The target was the molybdopterin synthase sulfur carrier subunit from Enterocloster.

Target sequence: MKNSIVVASPLRKFTNGESVIPVKGEQVFQVLLYLREQYPLLVETICNDDLSLKPIVTIYKDDEDISYLGGLHTELKEGERLYIVPTIAGG

Starting nanobody, numbered sequentially along the chain: QVQLQESGGGLVQPGGSLRLSCAASGSISSFDALGWYRQPPGKQREWVATIYRTGTLSYADSVKGRFAISRDNAKNTVYLQMNDLKPEDTAVYYCNAADVDVSSWGQGTQVTVSS

Here is the predicted structure of the unmutated complex.
Amino acid sequence: MKNSIVVASPLRKFTNGESVIPVKGEQVFQVLLYLREQYPLLVETICNDDLSLKPIVTIYKDDEDISYLGGLHTELKEGERLYIVPTIAGG
Amino acid sequence: QVQLQESGGGLVQPGGSLRLSCAASGSISSFDALGWYRQPPGKQREWVATIYRTGTLSYADSVKGRFAISRDNAKNTVYLQMNDLKPEDTAVYYCNAADVDVSSWGQGTQVTVSS
């Protein structure tokens, strides 16, 4: 099963400019482990050491913030995408 | 490649307790996360609790303070202690063992909370 994660523009400096990254994992947690191997600076920037998200970013599954689902243990189905975006507090 | 089997489900009254067990066919110590999920009737499977390899615990808001996840690596078993059970806890409960490559799931055990 193959999914992708879409990285918002301010974070693309940590992905060599790539905006859509193929990932694997049945849960967001596994996707983050996969990303840590491929893009360690991205993960260090958006996550604490325990893979919990820093408050400066939000992850969506399709159109829903995962904090309203299962957080890091939100399951991914075939065809669903993750989105990493900065949490914007104003200007 | 690990096979998981849940047990300990059943019928219980509101306010009651159950302890679920998840026996693994092999070592559970190398998995990044061991967890419990549940599928309520007519709903999608939802996360309940996780114990990480580091020993850190995490719980869904709906079960915090009522449920406790634990493991015994020597017995290759994961547990879910469920206290103060409510009708909304009624579901099939699944054990999960996960690393970067694979998730292993049990077959599920039914928990029914009804008066």

All structures and binding outcomes described here were computed from models of the complex, and none was measured.

The starting nanobody served as the initial reference. The first candidate carried tyrosine in place of Ser103, a CDR3 residue that hydrogen-bonded to the target's Glu26. Predicted affinity fell. The complex could not be modelled reliably, perhaps because an aromatic ring was too large for a site that held a small hydroxyl group.

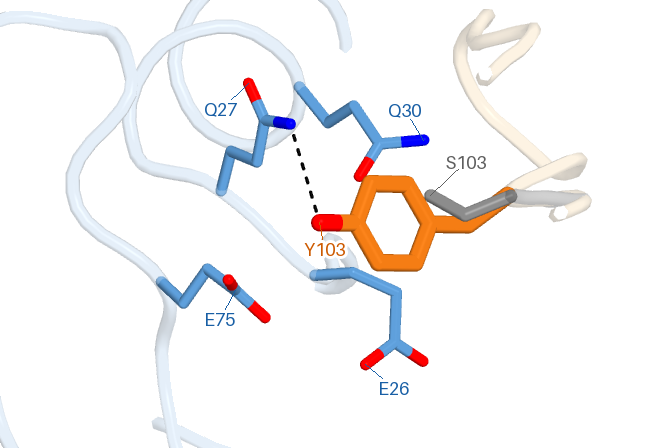
Tyrosine (orange) in place of Ser103 (gray), with target residues Glu26, Gln27, Gln30 and Glu75 in blue. Only one of the repeated predictions is pictured each time, with dashes for its possible hydrogen bonds; some don't hold up in repeat predictions, and the text doesn't count them.

In CDR1, glutamine was tried in place of Ala33, which rested against the target's Phe29. This candidate came out behind in the prediction. No dependable binding geometry emerged, and a long polar side chain was probably a poor substitute for a methyl group beside the ring.

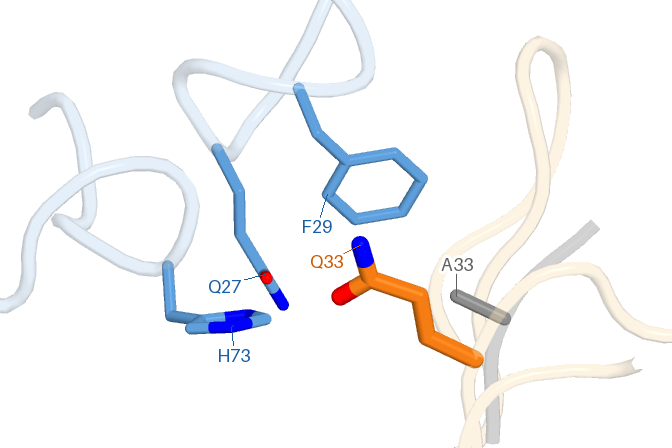
Glutamine in place of Ala33, with target Gln27, Phe29 and His73.

Serine then stood in place of Asp32, which lay against the target's Phe29 and Leu33. The mutation was expected to reduce affinity. The nanobody's placement became uncertain, possibly because serine covered less of this helical surface.

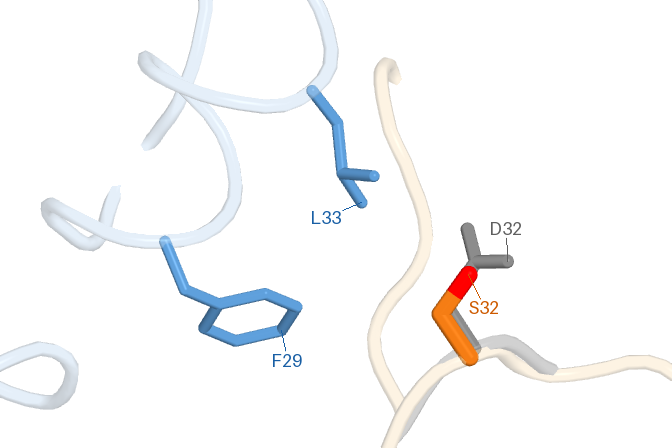
Serine in place of Asp32, with target Phe29 and Leu33.

Another candidate had glutamate in place of Asp101, a CDR3 residue with no lasting target contact. Predicted affinity stayed about level, and the reference was retained. Glutamate also found no regular partner, suggesting an exposed position, although elsewhere the binder's Trp105 lost its hydrogen bond to target Glu26.

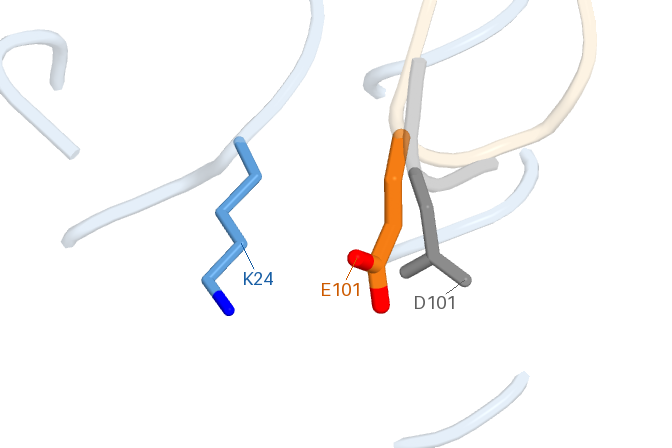
Glutamate in place of Asp101, with target Lys24.

Two mutations came together: lysine in place of Ala98 and threonine in place of Ser103. The alanine had grazed the target's Gln27 and Gln30, while the serine bonded to its Glu26. The modelled interaction got weaker, and the binding mode was unresolved. Either the long, charged lysine or the branched threonine might have crowded the interface.

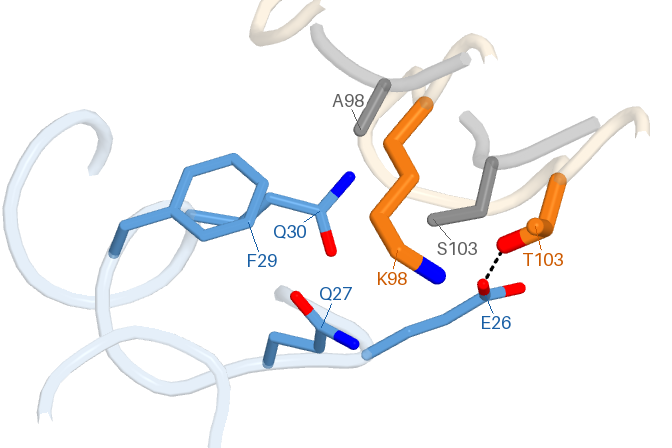
Lysine in place of Ala98 and threonine in place of Ser103, with target Glu26, Gln27, Phe29 and Gln30.

Asparagine in place of Asp101 was paired with serine in place of Val102. Of the old residues, only the valine had a steady contact, a backbone hydrogen bond to target Gln30. The candidate drew roughly even in the prediction and was not kept. Asn101 brushed target Lys24, and Ser102 preserved the bond, as a main-chain contact often allows.

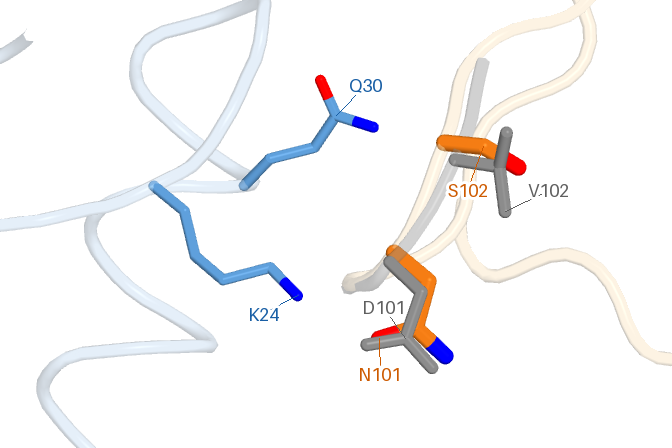
Asparagine in place of Asp101 and serine in place of Val102, with target Lys24 and Gln30.

In CDR2, isoleucine was put in place of Tyr52, which both leaned on the target's His73 and hydrogen-bonded to it. Predicted affinity rose sharply, and this candidate became the reference. Ile52 hardly reached His73, but the binder's framework Tyr37 gained a hydrogen bond to that histidine's backbone while giving up its packing against target Glu75. The smaller side chain may have let the nanobody settle differently, though the contacts did not fully explain so large a gain.

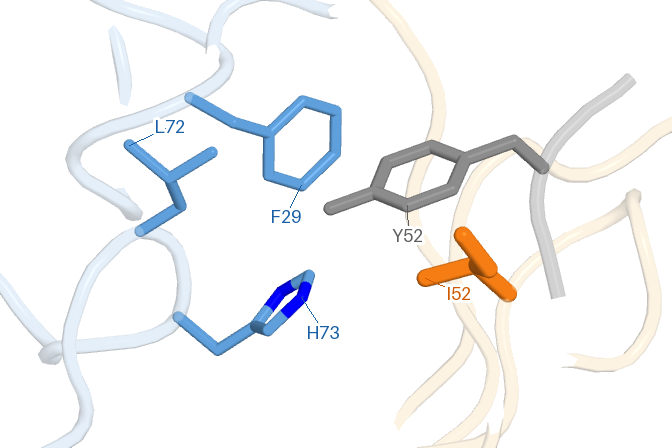
Isoleucine in place of Tyr52, with target Phe29, Leu72 and His73.

On this Ile52 background, asparagine went in place of Ser103, which now packed against target Glu26 as well as bonding to it. The result was expected to be a much weaker binder. Its complex was poorly defined even though an amide can donate hydrogen bonds, which suggested that size and geometry mattered here alongside polarity.

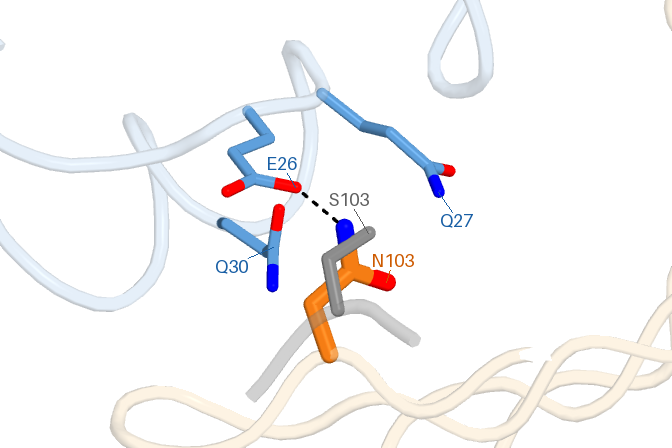
Asparagine in place of Ser103, with target Glu26, Gln27 and Gln30.

Serine in place of Val102, whose backbone bonded to target Gln30, was next examined alone. The modelled interaction was essentially unchanged, so valine stayed. The bond again survived, implying that the hydrophobic side chain contributed little.

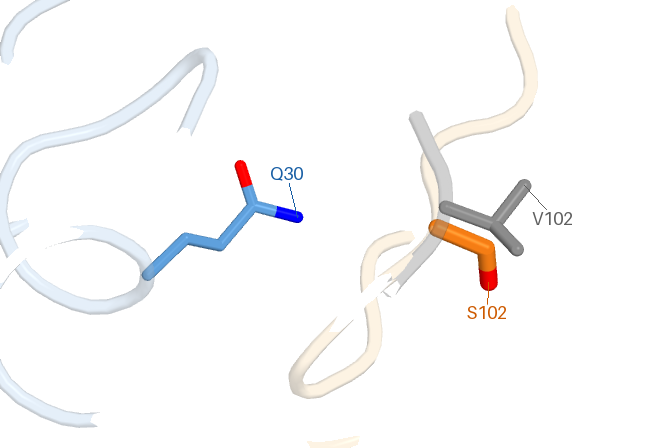
Serine in place of Val102, with target Gln30.

Glycine in place of Ala33 removed the methyl group that met the target's Phe29. The candidate came out far behind in the prediction, with no trustworthy arrangement of the two proteins. Lost packing or a more flexible loop could have been responsible. Taken with the glutamine result, this pointed to a site closely matched to alanine.

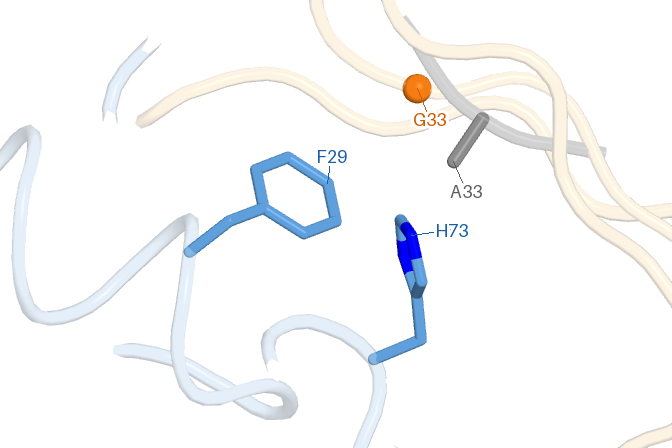
Glycine in place of Ala33, with target Phe29 and His73.

The next candidate combined valine in place of Ala98 with threonine in place of Asp99. In the reference, the alanine sat against target Phe29 and the aspartate made a backbone hydrogen bond to target Gln30. The pair was expected to enhance affinity and joined Ile52 in a new reference. Val98 packed against Gln30, and Thr99 kept the backbone bond. Elsewhere the binder's Asp32 shifted from target Phe29 to Leu33, its Ile52 met Phe29, and its Tyr37 regained Glu75, while its Trp105 lost the bond to Glu26. A fuller fit or the removal of a charge may have helped, but neither mutation could be credited alone.

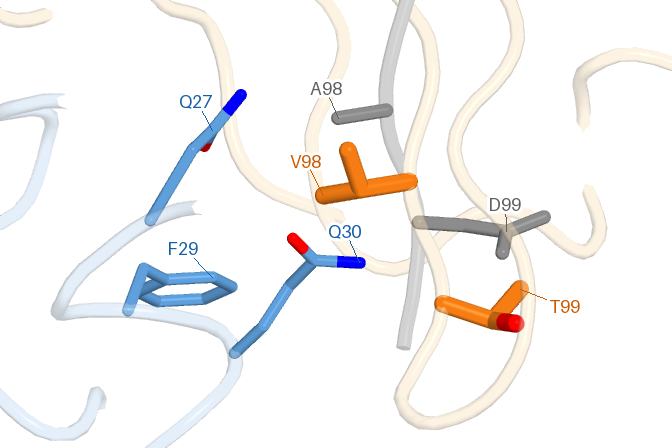
Valine in place of Ala98 and threonine in place of Asp99, with target Gln27, Phe29 and Gln30.

Threonine followed in place of Ile52, which by then contacted the target's Phe29 and Asp50. Predicted affinity scarcely moved, and the reference stood. Thr52 only skimmed Phe29, while the binder's Thr50 gained a hydrogen bond to target His73. The binder's Ser103 traded a bond to target Gln30 for packing against Glu26. These gains and losses may have roughly cancelled.

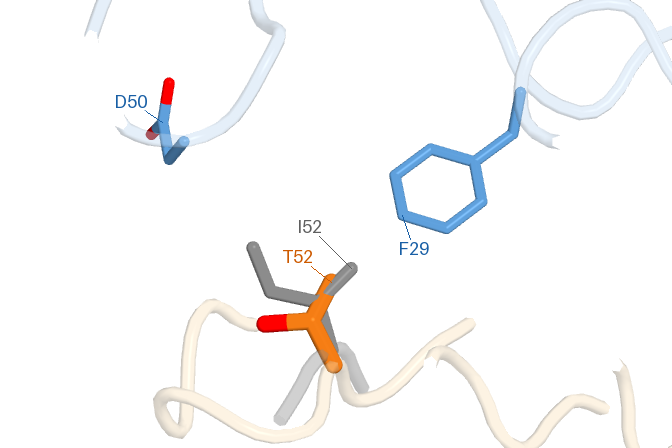
Threonine in place of Ile52, with target Phe29 and Asp50.

At the base of CDR3, arginine was introduced in place of Asn96, which hydrogen-bonded to the target's Gln27. Predicted affinity fell steeply, and the modelling settled on no convincing complex. The long, charged side chain probably could not fit where the short amide had met its partner.

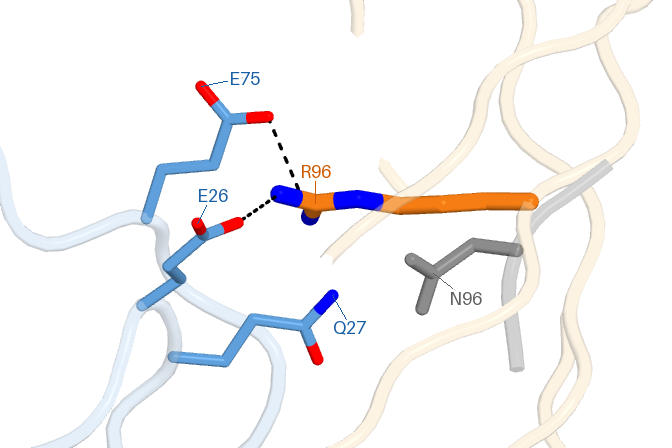
Arginine in place of Asn96, with target Glu26, Gln27 and Glu75.

Tyrosine in place of Ile52 restored the original residue where isoleucine touched target Phe29 and Asp50. This candidate came out ahead in the prediction and became the reference. Tyr52 recovered its packing and hydrogen bond with target His73 and now also lay against Phe29, as did the binder's Asp32 and Val98. Its Ser103 again exchanged the Gln30 bond for packing against Glu26. The preference at position 52 had thus reversed once Val98 and Thr99 were present, plausibly because the altered CDR3 let tyrosine engage both target rings.

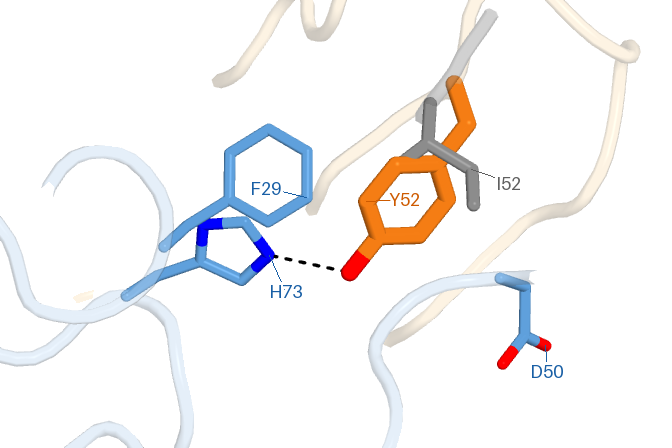
Tyrosine in place of Ile52, with target Phe29, Asp50 and His73.

Glutamate was then tried in place of Ser103, which both bonded to and rested against target Glu26. The modelled interaction got much weaker, and no contacts could be assigned with confidence. Like every other replacement at this position, glutamate was larger than serine, and repulsion between the two carboxylates may have added to the crowding.

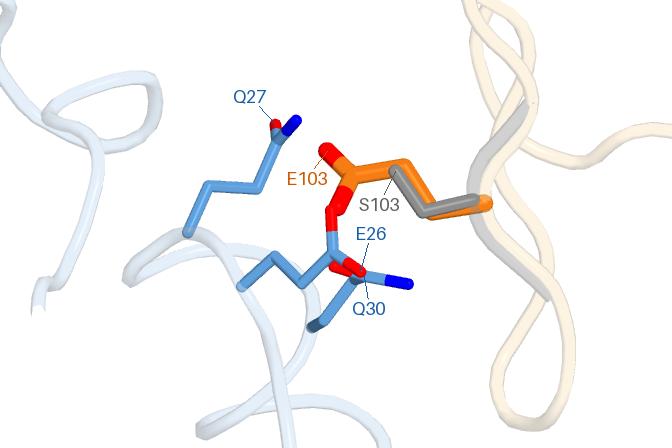
Glutamate in place of Ser103, laid onto the reference's pose, with target Glu26, Gln27 and Gln30.

Leucine in place of Val98 was combined with tyrosine in place of Thr99. The valine had nestled against target Phe29 and Gln30, and the threonine's backbone had bonded to Gln30. This candidate was expected to be a far weaker binder, and its position on the target was left in doubt. Added bulk may have pushed CDR3 away from the helix, although the effects of the two mutations could not be separated.

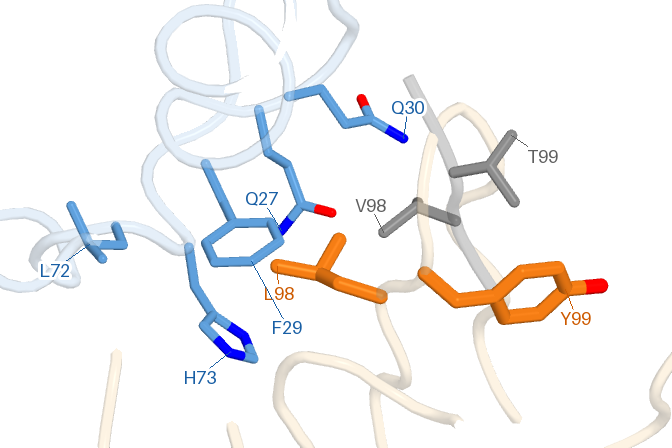
Leucine in place of Val98 and tyrosine in place of Thr99, with target Gln27, Phe29, Gln30, Leu72 and His73.

The best design overall differed from the start only by valine in place of Ala98 and threonine in place of Asp99. It came out far ahead of the starting nanobody in the prediction, with an interface modelled at moderate confidence.

Final sequence: QVQLQESGGGLVQPGGSLRLSCAASGSISSFDALGWYRQPPGKQREWVATIYRTGTLSYADSVKGRFAISRDNAKNTVYLQMNDLKPEDTAVYYCNAVTVDVSSWGQGTQVTVSS

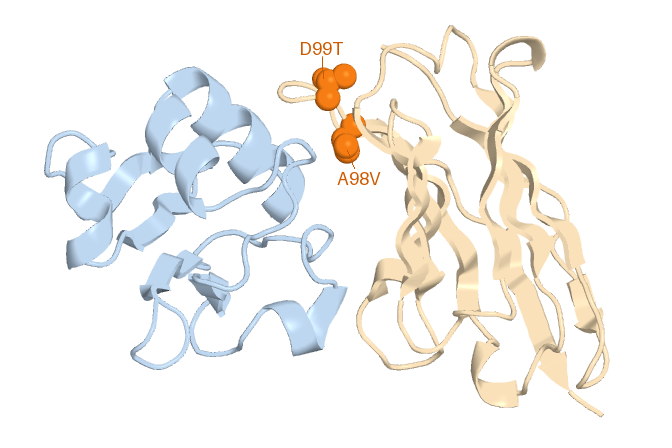
The whole final complex, with the target in pale blue, the binder in pale orange, and its changed side chains, Val98 and Thr99, as orange spheres.

For this target, the predictions favored a close fit along the helix bearing Phe29, Gln30 and Leu33, supplied by the binder's Asp32, Ala33, Val98 and Val100. Aspartate was preferred to serine at 32, a single methyl group suited 33, and the compact, branched valine and threonine did best together at 98 and 99. Target His73 was met by the binder's Trp47, Thr50 and Tyr52, though tyrosine surpassed isoleucine only alongside that CDR3 pair. Short hydrogen-bonding side chains were favored at Asn96 and Ser103, facing target Gln27 and Glu26. The framework's Tyr37, Arg45 and Trp105, never varied, gathered around target Glu75, with the arginine forming a salt bridge. Binder positions 101 and 102 tolerated the polar replacements tried. The predictions argued against enlarging Ser103, replacing Ala33 with glycine or a long side chain, placing arginine at 96, or adding further bulk at 98 and 99 together.